An exposed β-strand poses an awkward chemical problem: its backbone needs precisely placed hydrogen-bond partners, while its side chains can mix grease and charge within a few residues. This site, on an AMP-binding enzyme from Actinomycetes, presented such a strand, with tryptophans and a glycine turn nearby.

The target: MRLVDRIKDLIKSGGEWISSVQLEAAILTHPDVEQVVVVARDDPRWVERPVAFVVLREHAAVTAEQLREHAAQQVASWWLPDEFVLVDAIPTTGTGKASKEALRRSLRSA

The starting 72-residue minibinder: DPPGYGFQIIDDRTGRTHVFGTDSARMRHYFRRFKRYYRLSRSSPRARRRAYRVMDQMIRVKAELRRAFLAQ

Predicted structure:
């Protein structure tokens, strides 16, 4: 057995903890997905729910519903994002890494 | 960002990764016990067996906390 302590980017949802990293990895296995970032959105009943921001490969024809079906084969149903938001690009930080904060902010503005 | 610290245990018996949060006092209690046995588990078969038993308890606690939330 191996312990990994103090992990971040967990989404607290309905009394459960969802790993955004594991969820991102599951979605990324779809051949039409170029990049994915999963963030928490505030939810009045469940505290938080996952939302996936997805960049598709050029000329991809996959829909958000098809991405959901793909993810459903790999993770528990409670882990499925409430929404798959197809975007042209994912914002980056000054270090070039994906900015989860910018994505979370965009959800509050919508 | 909300506080979202947790831990995971990779279970060599099943190959599964279990994810746990630390915001429940009950889960923190079992996690402290788990860490005591885990530290000794490489050199003590008894401590390794106890660490696995405490991990199974944490899995049950996670399920109970989930059910309690859903019952609200």
């Amino acid at each position: 057995m191996r312990l990994v302590d103090r992990i971040k980017d967990l989404i607290k949802s309905g009394g459960e903890w969802i790993s955004s990293v594991q969820l991102e990895a599951a979605i990324l296995t779809h051949p039409d997905v170029e990049q994915v970032v999963v963030v928490a959105r505030d939810d009045p009943r469940w505290v938080e729910r996952p939302v996936a921001f997805v960049v598709l490969r050029e000329h991809a024809a996959v829909t958000a519903e098809q991405l959901r079906e793909h993810a459903a084969q790999q993770v528990a149903s409670w882990w499925l994002p409430d929404e798959f938001v197809l975007v042209d690009a994912i914002p980056t930080t000054g270090t070039g890494k994906a900015s989860k904060e910018a994505l979370r902010r965009s959800l509050r503005s919508a | 960002d909300p506080p979202g610290y947790g831990f995971q245990i990779i279970d060599d018996r099943t190959g599964r990764t279990h994810v746990f949060g630390t915001d429940s006092a009950r889960m923190r209690h079992y996690f402290r016990r788990f860490k005591r046995y885990y530290r000794l588990s490489r050199s003590s078969p008894r401590a390794r067996r106890r660490a696995y038993r405490v991990m199974d308890q944490m899995i049950r606690v996670k399920a109970e906390l989930r059910r309690a939330f859903l019952a609200q």

The binder paired its first strand with the target's and added contacts from a second strand and two helices. All structures and outcomes here were computed, with a predicted interface, rather than an experiment, deciding each verdict. Every mutant was built on the best design so far, the template, and compared with it.

The first mutant combined Gln8Glu, Ile10Thr and Phe31Tyr. On the first strand, Gln8 and Ile10 had paired with target Val4 and Arg2; on the first helix, Phe31 had touched target Leu3 and Asp5. The set was predicted to be harmless, but was not kept. Glu8 and Tyr31 gained hydrogen bonds to target Gln22 and Asp5, perhaps offsetting lost packing against Val4 and Arg2.

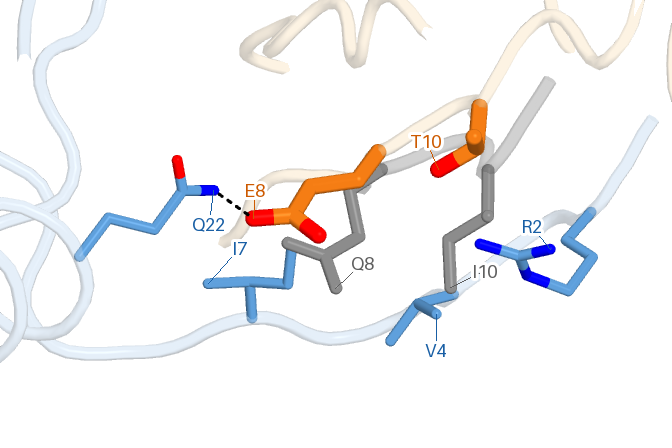
Gln8Glu and Ile10Thr near target Arg2, Val4 and Gln22, with old side chains gray, new ones orange and target residues blue. Throughout, dashed lines are the polar contacts of just the one model drawn; the text goes by what most predictions agree on, which may be fewer bonds.

Next came Gly6Glu, Asp23Leu and Phe69Leu. Gly6 had bonded to the backbone of target Arg6 and Ile7, loop residue Asp23 had formed a salt bridge with target Lys12, and second-helix Phe69 had covered target Gly14, Gly15, Trp46 and Val47. This mutant scored far below the template. No reliable pose emerged, possibly because three separate anchors changed at once.

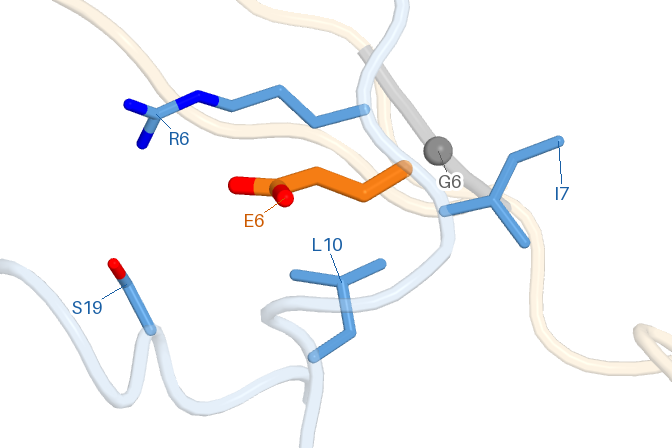
Gly6Glu beside target Arg6, Ile7 and Leu10.

Val19Ile and Leu70Phe enlarged a second-strand contact with target Leu10 and a second-helix contact with target Trp46. The pair was predicted to be harmful. Ile19 still met Leu10 and Phe70 also reached target Trp78, while binder Arg66 lost its hydrogen bond to target Gly14. These contacts alone did not settle the cause.

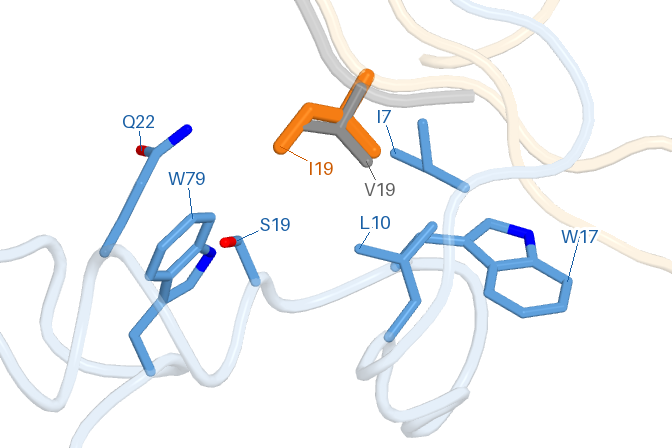
Val19Ile among target Leu10, Trp17 and Trp79.

Tyr5Leu, Tyr38Phe and Phe69Ile altered three aromatics. First-strand Tyr5 had touched target Lys8, first-helix Tyr38 had hydrogen-bonded to target Leu3's backbone, and Phe69 had covered the glycine turn. The result scored far below the template, with no dependable placement. Losing either the hydroxyl at 38 or the ring at 69 could have contributed.

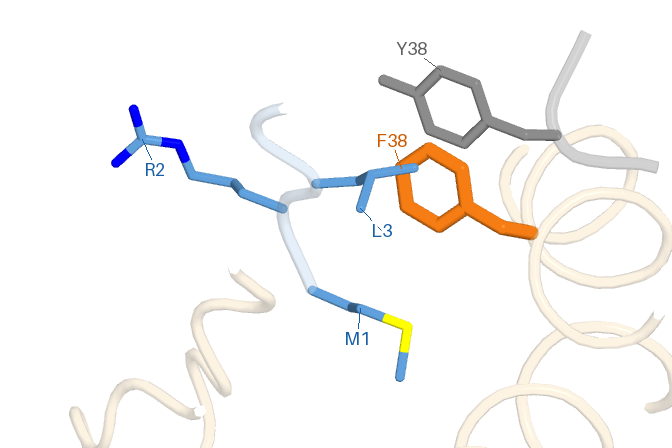
Tyr38Phe beside target Met1, Arg2 and Leu3.

Ile9Trp came with Arg66Gln. First-strand Ile9 had only grazed the target, whereas second-helix Arg66 had bonded to target Gly14, leaned on Trp78 and formed a salt bridge with Glu16. Together they were predicted to be very harmful, leaving the pose uncertain. Shorter, neutral glutamine may have been unable to do arginine's jobs.

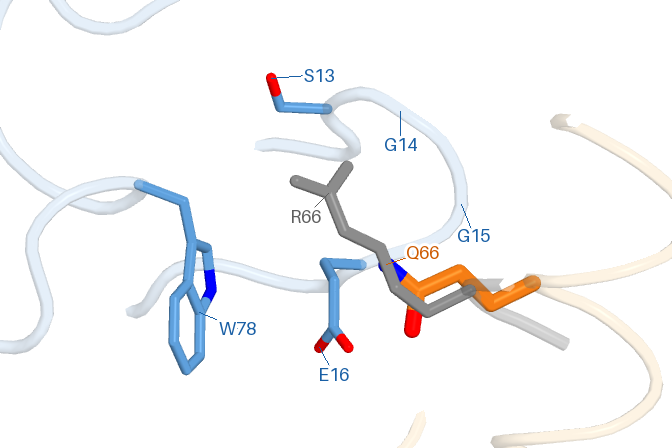
Arg66Gln near target Gly14, Glu16 and Trp78.

Another mutant carried Ile9Lys, Asp12Glu and Phe31Leu. Ile9 had brushed target Arg2 and Leu3, loop residue Asp12 had bonded to target Met1's backbone, and Phe31 had met target Leu3 and Asp5. It scored far below the template. Without a trustworthy pose, contacts could not explain why.

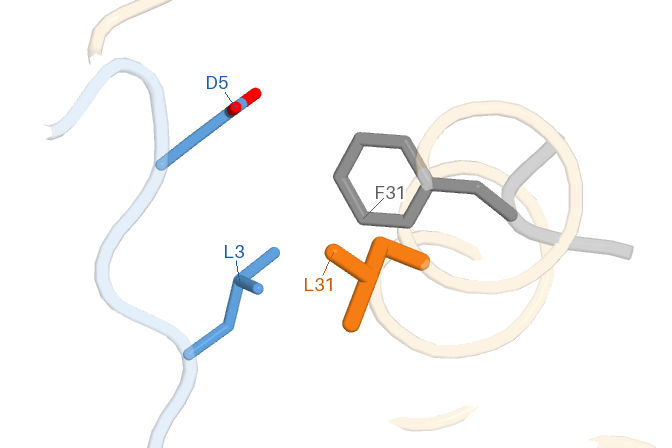
Phe31Leu, laid onto the earlier design's pose, beside target Leu3 and Asp5.

Gly6Phe and Asp23Ser revisited the strand-pairing glycine and the partner of target Lys12. The predicted harm was large, and no clear binding mode remained. A side chain at 6 might have crowded the paired strands, while serine could not supply the negative charge.

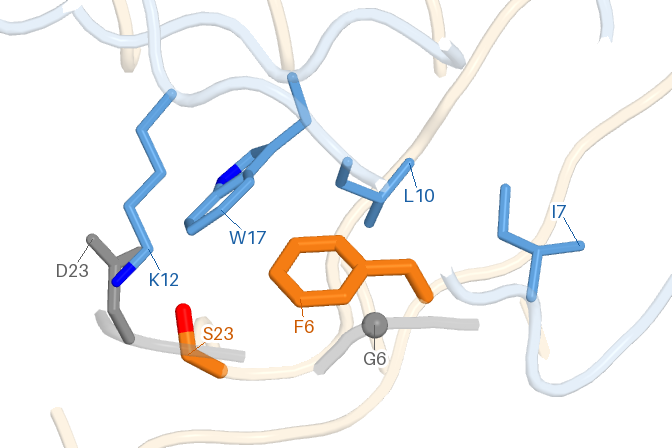
Gly6Phe and Asp23Ser with target Ile7, Leu10, Lys12 and Trp17.

Ile9Ala, Tyr38Ala and Arg66Phe replaced a marginal contact, the ring against the target's first three residues, and the partner of target Glu16. This combination scored far below the template and could not be placed reliably. Stripping hydrogen-bonding groups from both helices was a plausible cause.

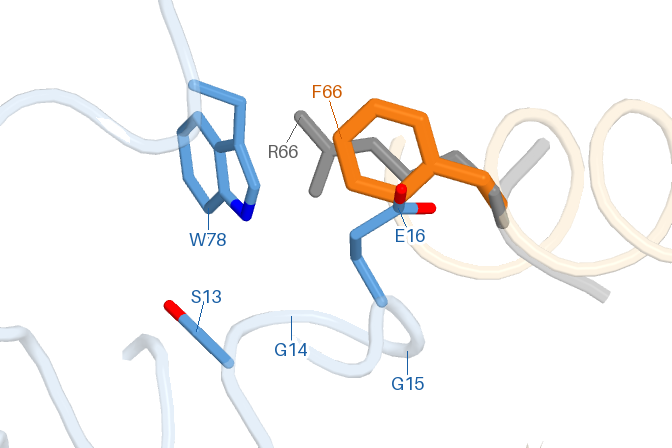
Arg66Phe near target Gly14, Glu16 and Trp78.

Thr22Leu and Leu70Trp changed a loop residue skimming target Trp17 and the leucine against target Trp46. They were predicted to be harmless, and the template stayed. Leu22 made no lasting contact. Trp70 met target Trp46 and Trp78 and bonded to Gly14's backbone, perhaps compensating for the bond binder Arg66 lost there, as phenylalanine could not.

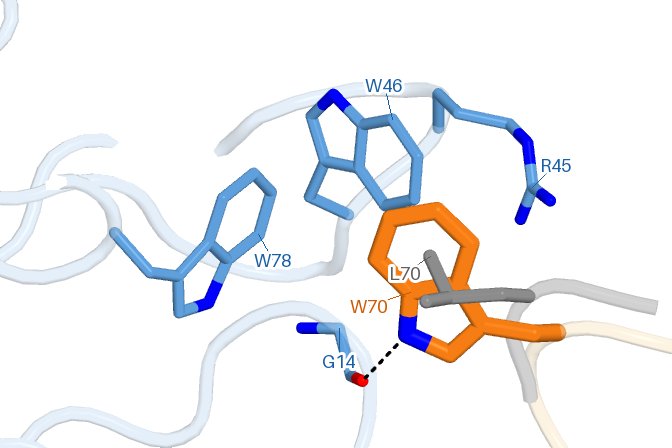
Leu70Trp among target Gly14, Trp46 and Trp78.

Then came Tyr5Val, Phe20Tyr and Leu65Asp. Tyr5 had rested on target Lys8, second-strand Phe20 had grazed target Leu10 and Trp17, and second-helix Leu65 had lacked a steady partner. The mutant scored above the template and replaced it. Val5 now touched target Arg6, Tyr20 and Asp65 made only glancing contacts, and binder Gly4 gained a backbone bond to target Asp9. Longer strand pairing may have helped, though no single change could be credited.

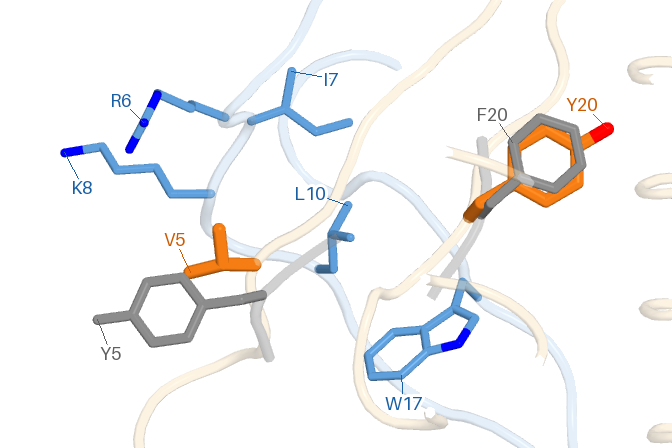
Tyr5Val and Phe20Tyr near target Arg6, Lys8, Leu10 and Trp17.

Gly4Glu, Gly6Phe and Asp23Ser followed. Gly4 had paired with target Asp9 and Leu10, Gly6 with target Arg6 and Ile7, and Asp23 with target Lys12. The trio was predicted to be very harmful. No convincing pose survived, again suggesting crowding at 6, a missed salt bridge, or both.

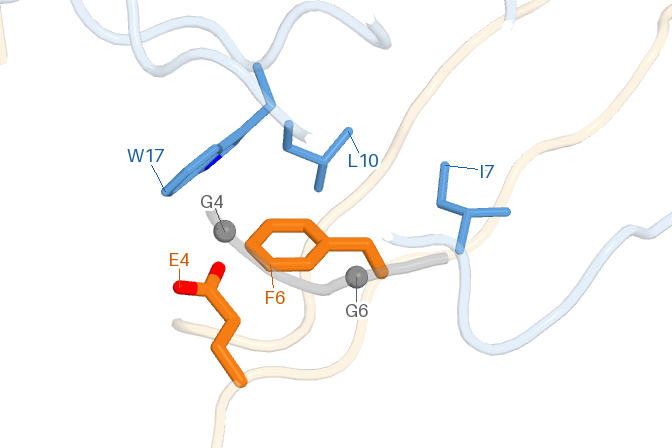
Gly6Phe and Gly4Glu beside target Ile7, Leu10 and Trp17.

Thr17His and Phe69Ile altered a second-strand contact with target Gln22 and the ring over the glycine turn. This pair scored far below the template. His17 held no steady contact, and Ile69 kept target Gly14 and Trp46 but lost Gly15 and Val47. A branched side chain probably covered that exposed backbone less well than a flat ring.

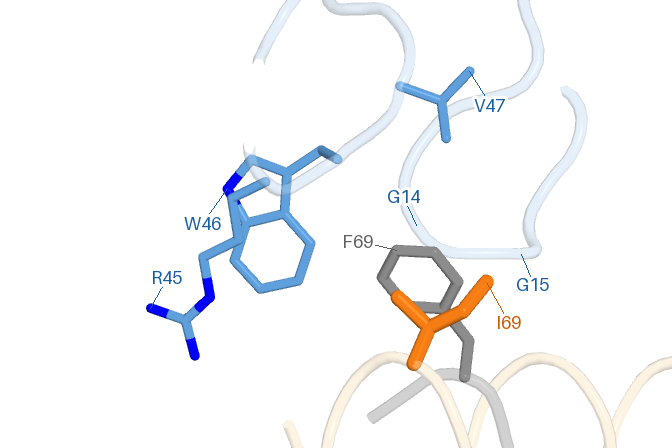
Phe69Ile against target Gly14, Gly15, Trp46 and Val47.

Of the residues replaced in Phe34Ile, Ser43Arg and Met58Leu, only first-helix Phe34 had consistently touched the target, at Met1 and Leu3. The set was predicted to be helpful and was carried forward. Ile34 kept both partners, Arg43 and Leu58 stayed off the interface, and binder Met55 reached target Met1. Repacking there may have mattered, but the explanation was incomplete: other contacts vanished, including binder Tyr38's hydrogen bond.

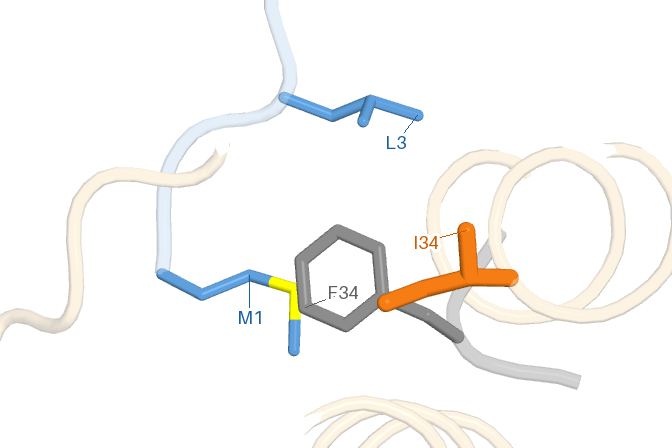
Phe34Ile beside target Met1 and Leu3.

Val19Ile returned alongside Phe69Tyr. Val19 had been touching target Leu10 and Trp79, and Phe69 the target's glycine turn and Arg45 through Val47. Scoring above the template, this mutant took its place. Ile19 added target Trp17, Tyr69 kept all but Arg45, and binder Leu70's backbone bonded to that arginine. Fuller hydrophobic packing with the ring preserved was a likely reason, although neither change was tested alone.

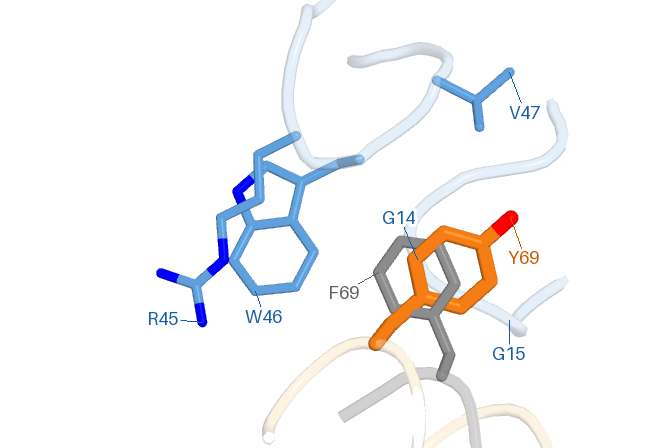
Phe69Tyr with target Gly14, Gly15, Arg45, Trp46 and Val47.

Gly4Leu and Asp12Gly sat at opposite ends of the first strand, where the old residues had bonded to target Asp9 and Leu10, and to Met1, respectively. The mutant scored level with the template and was set aside. Leu4 kept the pairing and added packing against target Leu10 and Trp17, perhaps balancing Gly12's lost bond to Met1.

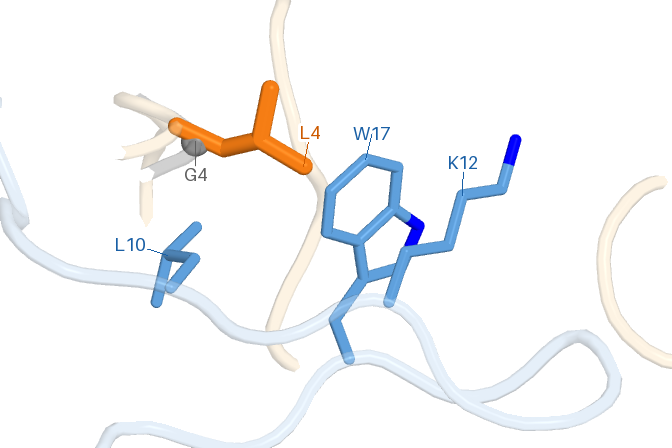
Gly4Leu near target Leu10, Lys12 and Trp17.

Ile10Val and Arg66Pro changed the partner of target Arg2 and the side chain spanning target Gly14, Glu16 and Trp78. They were predicted to be very harmful. Val10 preserved its contacts, but Pro66 held none, and binder Tyr69 slipped off the glycine turn and target Val47. Proline probably distorted the helix besides removing arginine's reach.

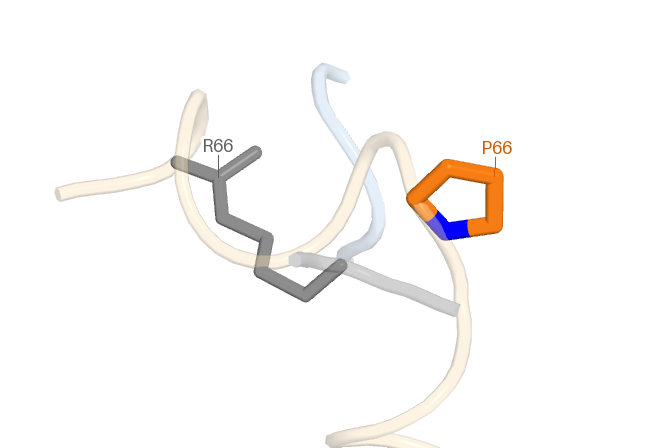
Arg66Pro, with the old binder laid onto the new pose.

Phe7Leu, Ile34Val and Lys35Val shrank three residues around target Leu3; Ile34 had also touched target Met1, and Lys35 had formed a salt bridge with target Asp5. The mutant scored far below the template. Leu7 and Val35 still met Leu3, but Val34 hardly reached it, and the bridge disappeared. Looser packing and lost charge likely outweighed new contacts, including a salt bridge from binder Asp65 to target Lys12.

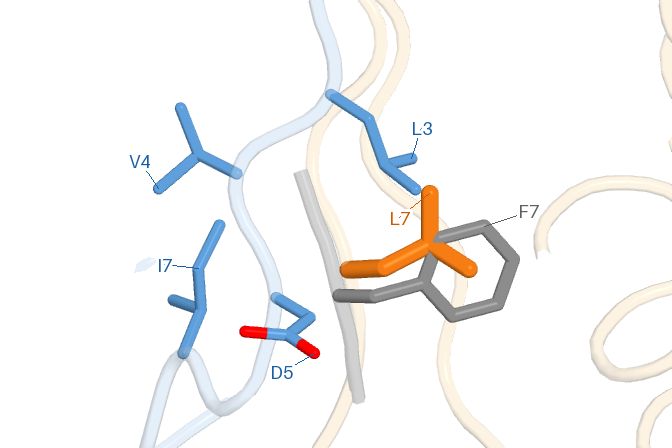
Phe7Leu beside target Leu3 and Asp5.

The best design scored far above the start and carried Tyr5Val, Val19Ile, Phe20Tyr, Phe34Ile, Ser43Arg, Met58Leu, Leu65Asp and Phe69Tyr.

Its sequence: DPPGVGFQIIDDRTGRTHIYGTDSARMRHYFRRIKRYYRLSRRSPRARRRAYRVMDQLIRVKAEDRRAYLAQ

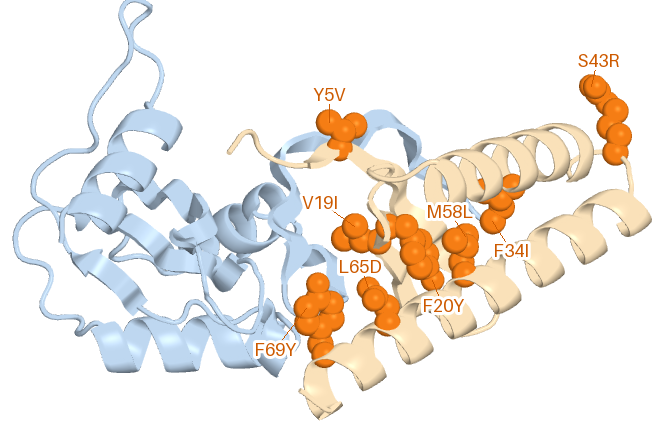
The final complex, with the target pale blue, the binder pale orange and side chains that differ from the start as orange spheres.

Because changes came in groups, the lessons for single positions remained inferences. The predictions favored a binder strand pairing with the target through positions 4, 6, 8 and 10, with glycine at 6 and more freedom at the others. They favored substantial hydrophobic side chains at 7, 34 and 38 around target Met1 and Leu3, and an aliphatic one at 19 against target Leu10 and its neighboring tryptophans. Binder Asp23 and Lys35 supplied opposite charges for target Lys12 and Asp5. At the glycine turn, the preferred arrangement was arginine at 66 and an aromatic ring at 69. The combinations to avoid were those that replaced that arginine, made 69 aliphatic, shrank the cluster around target Leu3, or gave up binder Gly6 and Asp23 together.